# A nanobody against a Clostridium DUF3908 family protein

The target, a DUF3908 family protein from Clostridium: MEINFEELYNVFKAKSAWDSNYKKEYTLFNGIKKLIDVEAIKAIYPKNLFVEEENLKVIILTDTSICLFELLDSNKLNGFCTSRGSIGSLNIDMDCEYRGNNQLEIKFYDKESIILNGEKDTNEYYRDKMNEKIREIFKELS

The starting nanobody: DVQLVESGGGLVQPGGSLRLSCAASESSVEDYIMAWYRQGPGEQRELVAVIFPDGSIYYADSVKGRFTISRDNAKNMVYLLMSNLRPEDTAVYYCNRIFSNPWGQGTQVTVSS

In silico complex, binder last:
Amino acid sequence: MEINFEELYNVFKAKSAWDSNYKKEYTLFNGIKKLIDVEAIKAIYPKNLFVEEENLKVIILTDTSICLFELLDSNKLNGFCTSRGSIGSLNIDMDCEYRGNNQLEIKFYDKESIILNGEKDTNEYYRDKMNEKIREIFKELS
Amino acid sequence: DVQLVESGGGLVQPGGSLRLSCAASESSVEDYIMAWYRQGPGEQRELVAVIFPDGSIYYADSVKGRFTISRDNAKNMVYLLMSNLRPEDTAVYYCNRIFSNPWGQGTQVTVSS
Repeated sequence: MEINFEELYNVFKAKSAWDSNYKKEYTLFNGIKKLIDVEAIKAIYPKNLFVEEENLKVIILTDTSICLFELLDSNKLNGFCTSRGSIGSLNIDMDCEYRGNNQLEIKFYDKESIILNGEKDTNEYYRDKMNEKIREIFKELS
Repeated sequence: DVQLVESGGGLVQPGGSLRLSCAASESSVEDYIMAWYRQGPGEQRELVAVIFPDGSIYYADSVKGRFTISRDNAKNMVYLLMSNLRPEDTAVYYCNRIFSNPWGQGTQVTVSS
């Protein structure tokens, strides 16, 4: 079973009862449900998952689009969706050794790049899973 | 990289109790978000209970008040104590780390009147 919308939603729902910081992530996922058909999601990447002091940034791929969402202060959801055709290049730096790190740069023609990095985007316990997800995202977009 | 082995399932009458066990071989269960899931016949797998590294606990509404998740860090074990079992609790139960790799075999729980 992979990182997906339902699992992330359940984790943030569960934790929000104990920790107000997780209430923000739960609010973010509720907001995304209002904007994106969950059944249309082909891949999801939770940048800064379980990284203290960083905002969670949720990257979502559909058949036609790549989106990024985050919750700003005061319960403000901010984000964008753009066509996959707006991607100019995918640059991957993959460490091929056992449990090696992956970095993927998604370069757009008209927006700042999105950088995915397994070691930076989560805590030490979930790095391998995030690196699996980075490879999944590369396959999905290429 | 972590082996999780579920055990403790069986046949039980309605109103009965069972304790499921989940043994981890390599990684400390206290460092991960650990969960029990279940899958009934023809159903999608659903989350049942979660225990977080800091000890916070979540239960699905359908089992709240009847099931108890716990862990024993010294033995590297996670448990699910199921009380007041109902026919609708019949399922294969799986222990896993949240966002885990492939599922194990699970342990069958059958509640039969």

The site combines a helical surface of the target, including E7, V11, A14 and K15, with loop residues such as M1, W18, F50, Y125 and Y126. Numbering runs sequentially along each chain, without an antibody scheme. All structures and binding effects here are computed, and none has been measured. Each trial edits the best binder so far, called the parent.

## The starting contacts across the CDRs

Computed for S56I, in CDR2: weaker binding to the target. The serine hydrogen-bonds to the target's K15 and rests against W18. Isoleucine cannot make that bond, which may matter here, but the variant has no reliable placement to inspect.

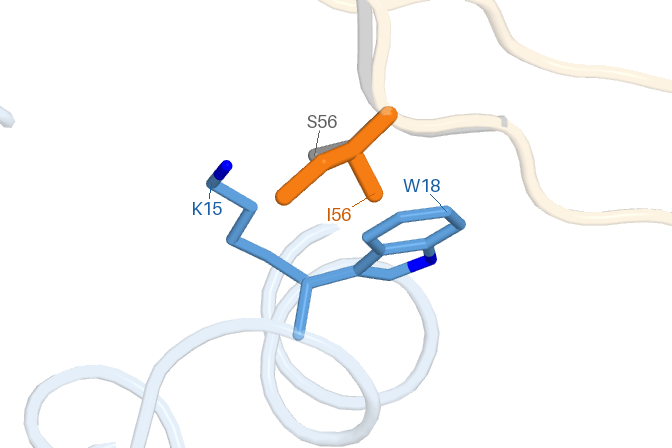
S56I on the parent's pose near target K15 and W18, with the old side chain gray, the new one orange and target residues blue. These views use one predicted model apiece and draw its polar contacts as dashes; only those that persist from model to model count as bonds in the text.

With I33L/I98N applied, predicted binding is greatly reduced. In the parent, I33 of CDR1 meets the target's F50 and makes a backbone hydrogen bond to Y126, while I98 of CDR3 covers V11. The variant cannot be placed with confidence; either reshaping one greasy contact or making the other polar could be responsible.

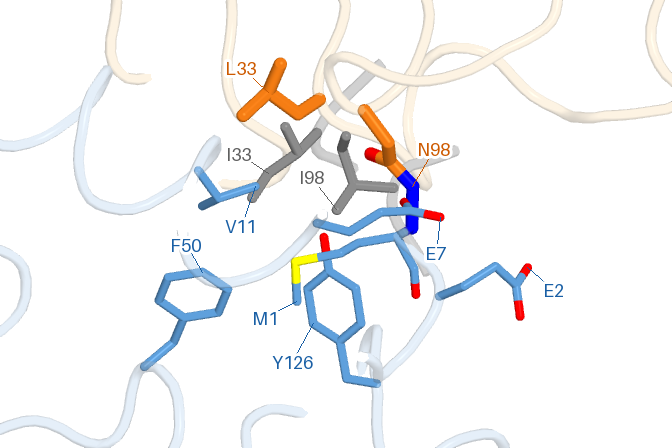
I98N and I33L with target M1, E2, E7, V11, F50 and Y126.

Introducing D54N/F99Y sharply lowers the predicted affinity. D54 of CDR2 forms a salt bridge with the target's K15, and F99 of CDR3 nestles among I3, E7, L8, V11, F50 and Y126. No dependable pose emerges. Losing the charge and pushing a hydroxyl into a mostly apolar pocket are both plausible costs.

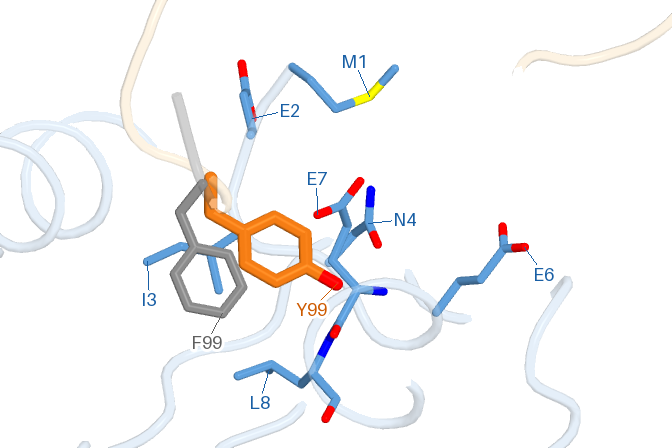
F99Y on the parent's pose, with target M1, E2, I3, N4, E6, E7 and L8.

For F52I, in CDR2, modelled binding is much lower. The phenylalanine lies against the target's A14 and K15, whereas the variant's position is uncertain. Since isoleucine is also hydrophobic, I infer that the ring's shape or reach matters.

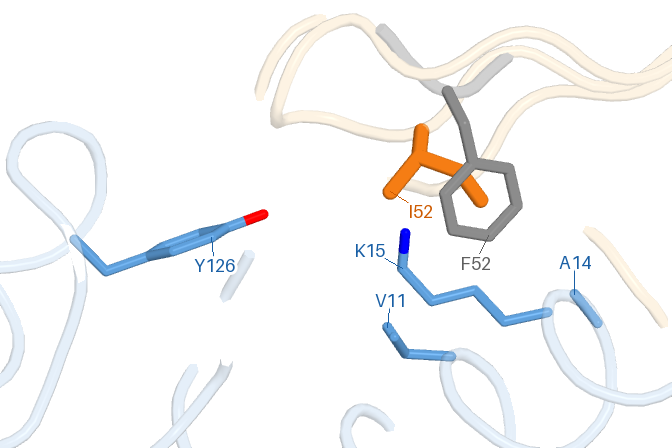
F52I with target V11, A14, K15 and Y126.

The models suggest that I33K/Y58I leaves affinity far lower, with no convincing pose. Lysine brings a charge to where I33 meets the target's F50, and CDR2 gives up the Y58 ring that covers A14. Their effects cannot be separated.

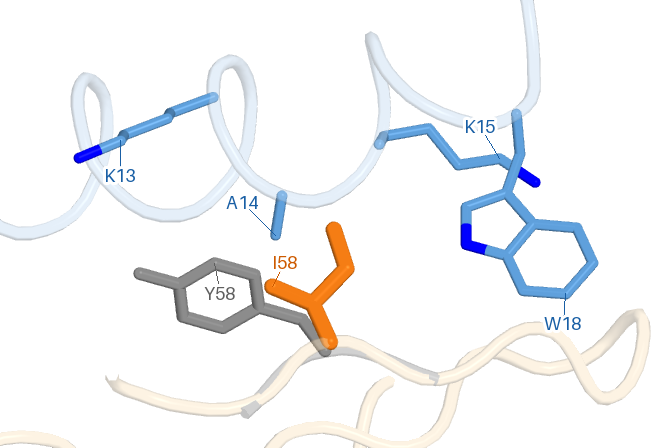
Y58I on the parent's pose, with target K13, A14, K15 and W18.

## CDR3 and the target's N terminus

Judged against the parent, the S100L variant's predicted hold is firmer. The serine has a backbone hydrogen bond to the target's M1; leucine instead leans on Y126 and K129. Burying an apolar side chain against a ring and a lysine's aliphatic stem probably explains the gain. This becomes the parent.

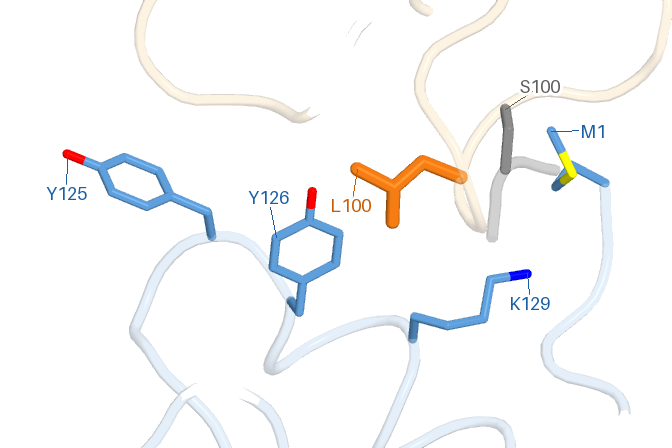
S100L with target M1, Y125, Y126 and K129.

Computed for I98V/N101D: tighter binding. I98 sits against the target's M1 and V11, while the smaller valine only grazes M1, E7, V11 and Y126. D101 keeps the asparagine's backbone hydrogen bond to M1. These contacts do not explain the improvement, and both edits are carried forward.

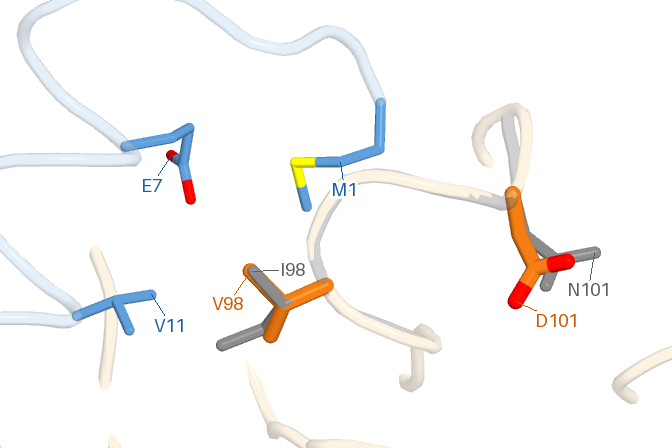
I98V and N101D with target M1, E7 and V11.

## CDR1 and the flanks of the site

With Y32R applied, binding is expected to be greatly reduced. Y32 of CDR1 lies against the target's Y125 and Y126, and the arginine variant finds no trustworthy pose. A flexible, charged chain is presumably a poor substitute for a ring among rings.

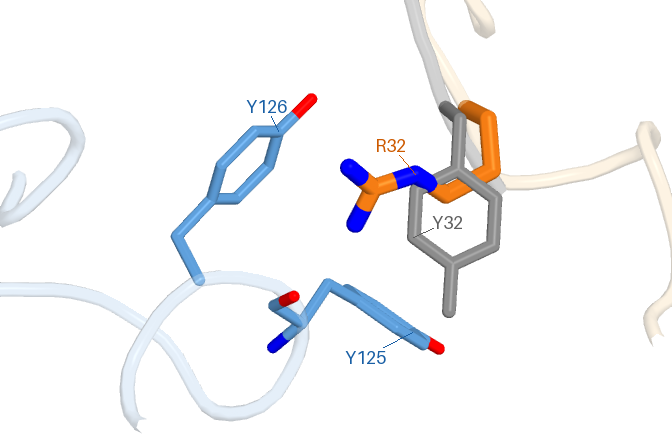
Y32R on the parent's pose, with target Y125 and Y126.

Introducing Y32K/D101N lowers the computed affinity steeply, and the placement is again unresolved. Asparagine at 101 has already supported the backbone bond to the target's M1, so I suspect mainly the loss of the Y32 ring, although this pair cannot prove it.

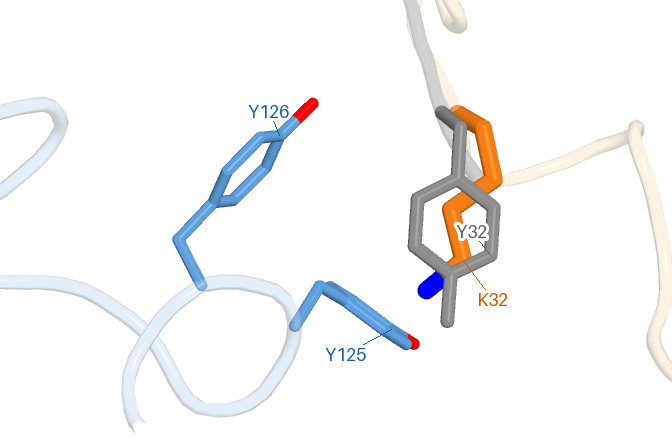
Y32K on the parent's pose, with target Y125 and Y126.

For Y58E/V98Y, predicted binding is far lower. Glutamate replaces the ring over the target's A14 with a charge, and tyrosine adds bulk where valine just brushes the helix. Lost packing or crowding could account for it, but the model is too uncertain to tell.

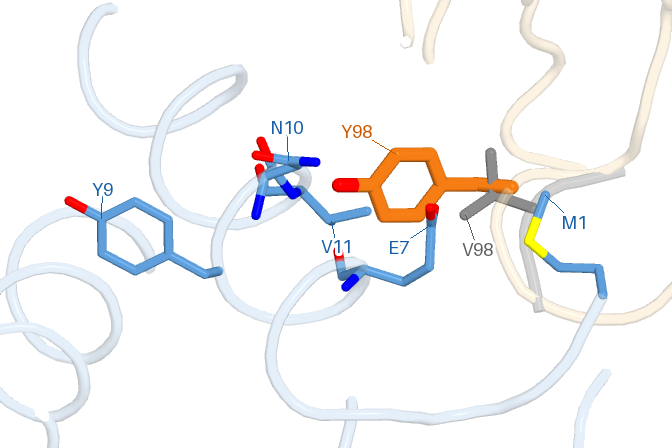
V98Y on the parent's pose, with target M1, E7, Y9, N10 and V11.

It would seem from the models that Y32L/Y58N leaves affinity much lower. The nanobody adopts a different pose: L32 has no lasting contact in place of those with the target's Y125 and Y126, and N58 meets W18 instead of A14. The two tyrosines may help fix its orientation.

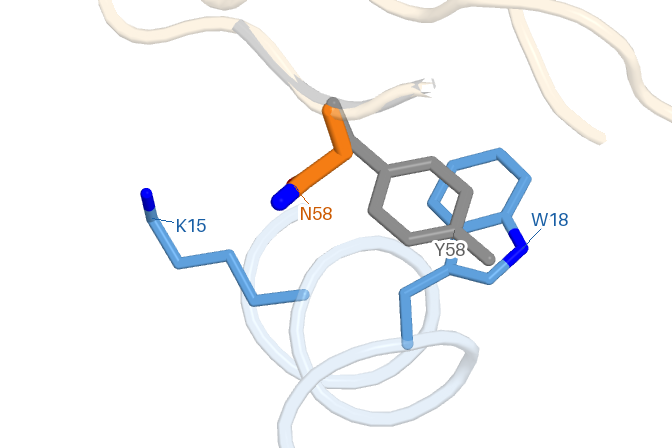
Y58N with target K15 and W18, the parent laid onto the variant's pose.

## The helical face and its edges

Against the parent, the F52Y/F99P variant's modelled hold is far looser, and its pose is undetermined. Tyrosine adds a hydroxyl near the target's A14 and K15. Proline removes the ring from the pocket by F50 and constrains the CDR3 backbone, which looks more disruptive, though neither edit is isolated.

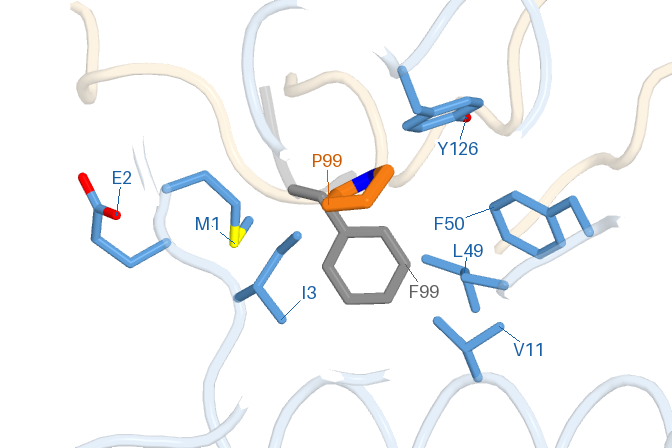
F99P on the parent's pose, with target M1, E2, I3, V11, L49, F50 and Y126.

Computed for F52Q: much weaker binding, without a credible placement. A polar amide replaces the flat face against the target's A14 and K15. Together with F52I, this suggests that the patch favors the phenyl ring itself.

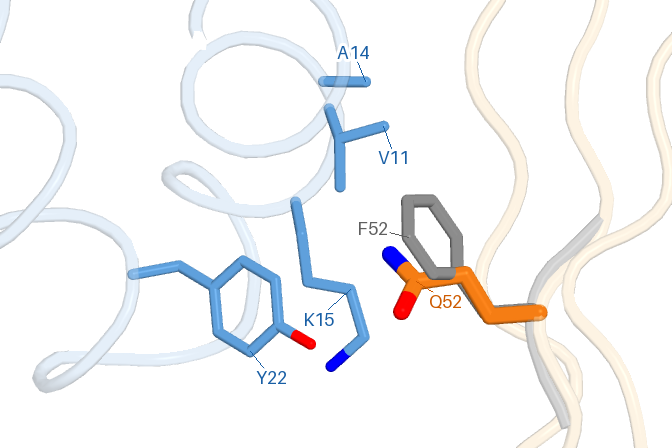
F52Q on the parent's pose, with target V11, A14, K15 and Y22.

With D54L/N96I applied, predicted binding is reduced. Leucine gives up the salt bridge to the target's K15 and finds no stable replacement contact. In CDR3, I96 touches M1 as the asparagine does, and V98 now settles against M1 too. The missing charge pair is the likeliest cost.

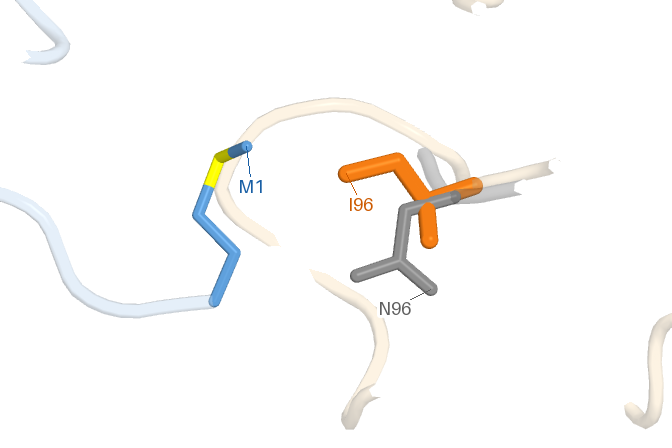
N96I with target M1.

Introducing F52W/L100F greatly lowers the expected affinity. W52 still meets the target's A14 and K15; F100 keeps Y126 and K129 and gains a backbone bond to M1. However, the binder's Y37, N96 and D101 lose their M1 contacts, and D101 comes up against the target's similarly charged E2. The extra bulk may be distorting the fit around the N terminus.

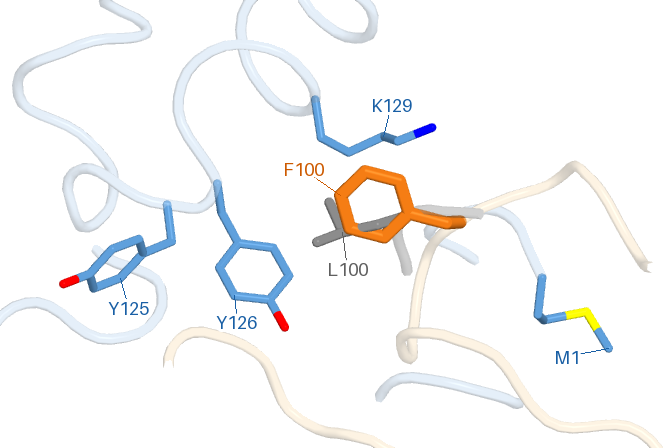
L100F with target M1, Y125, Y126 and K129.

For D31P/S56I, computed binding is higher. P31 in CDR1 retains the aspartate's contact with the target's Y125 and may stiffen the loop. In this parent S56 touches K15 without the earlier hydrogen bond, while I56 reaches both K15 and W18. S56I alone set the starting design back, so either the changed background or the proline could make the difference. Both edits pass into the new parent.

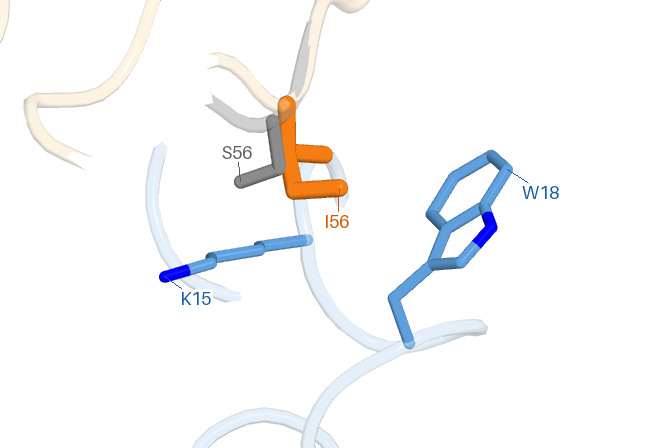
S56I with target K15 and W18.

The models indicate that F52L/Y58V leaves affinity far lower. F52 by now spans the target's V11, A14, K15 and Y22, of which leucine keeps only K15. V58 holds A14 and adds W18, but the D54 salt bridge and the I56 contact with K15 both disappear. The rings may therefore also position their CDR2 neighbours.

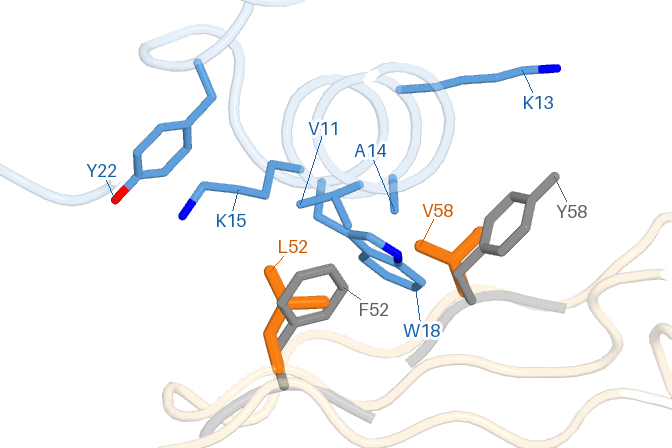
F52L and Y58V with target V11, K13, A14, K15, W18 and Y22.

## What this target wants

The best design carries D31P/S56I/I98V/S100L/N101D. It has a confidently modelled interface and is predicted to bind far better than the start.

Its sequence: DVQLVESGGGLVQPGGSLRLSCAASESSVEPYIMAWYRQGPGEQRELVAVIFPDGIIYYADSVKGRFTISRDNAKNMVYLLMSNLRPEDTAVYYCNRVFLDPWGQGTQVTVSS

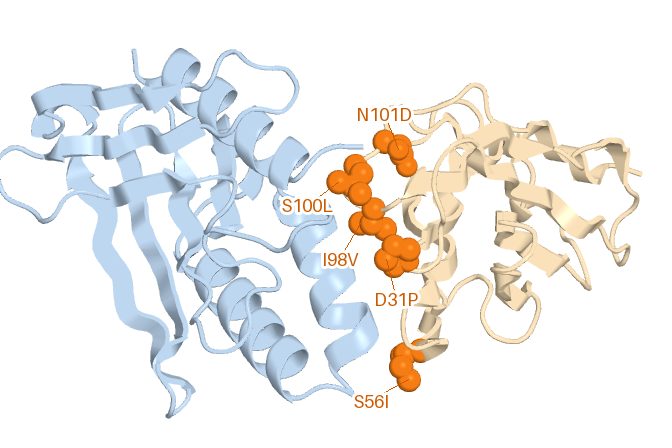
The final complex, target pale blue and binder pale orange, with side chains that differ from the start as orange spheres.

The predictions favor an aromatic core in the binder: F52 across the target's helical face, Y32 against Y125, F99 in the pocket lined by I3, L8, V11, F50 and Y126, and Y58 over A14. The case is clearest for F52 and Y32, since the other two were changed only in paired edits.

Around that core they favor aliphatic side chains on the binder, with I33 on the target's F50 and especially L100 on Y126 and K129. The polar anchors are D54 with the target's K15, framework Y37 with E7, and the backbone of 101 with M1. P31, I56, V98 and D101 are supported only in combination.

They disfavor replacing the core rings with aliphatic, polar or charged residues, removing the acid at 54, and enlarging 52 and 100 together.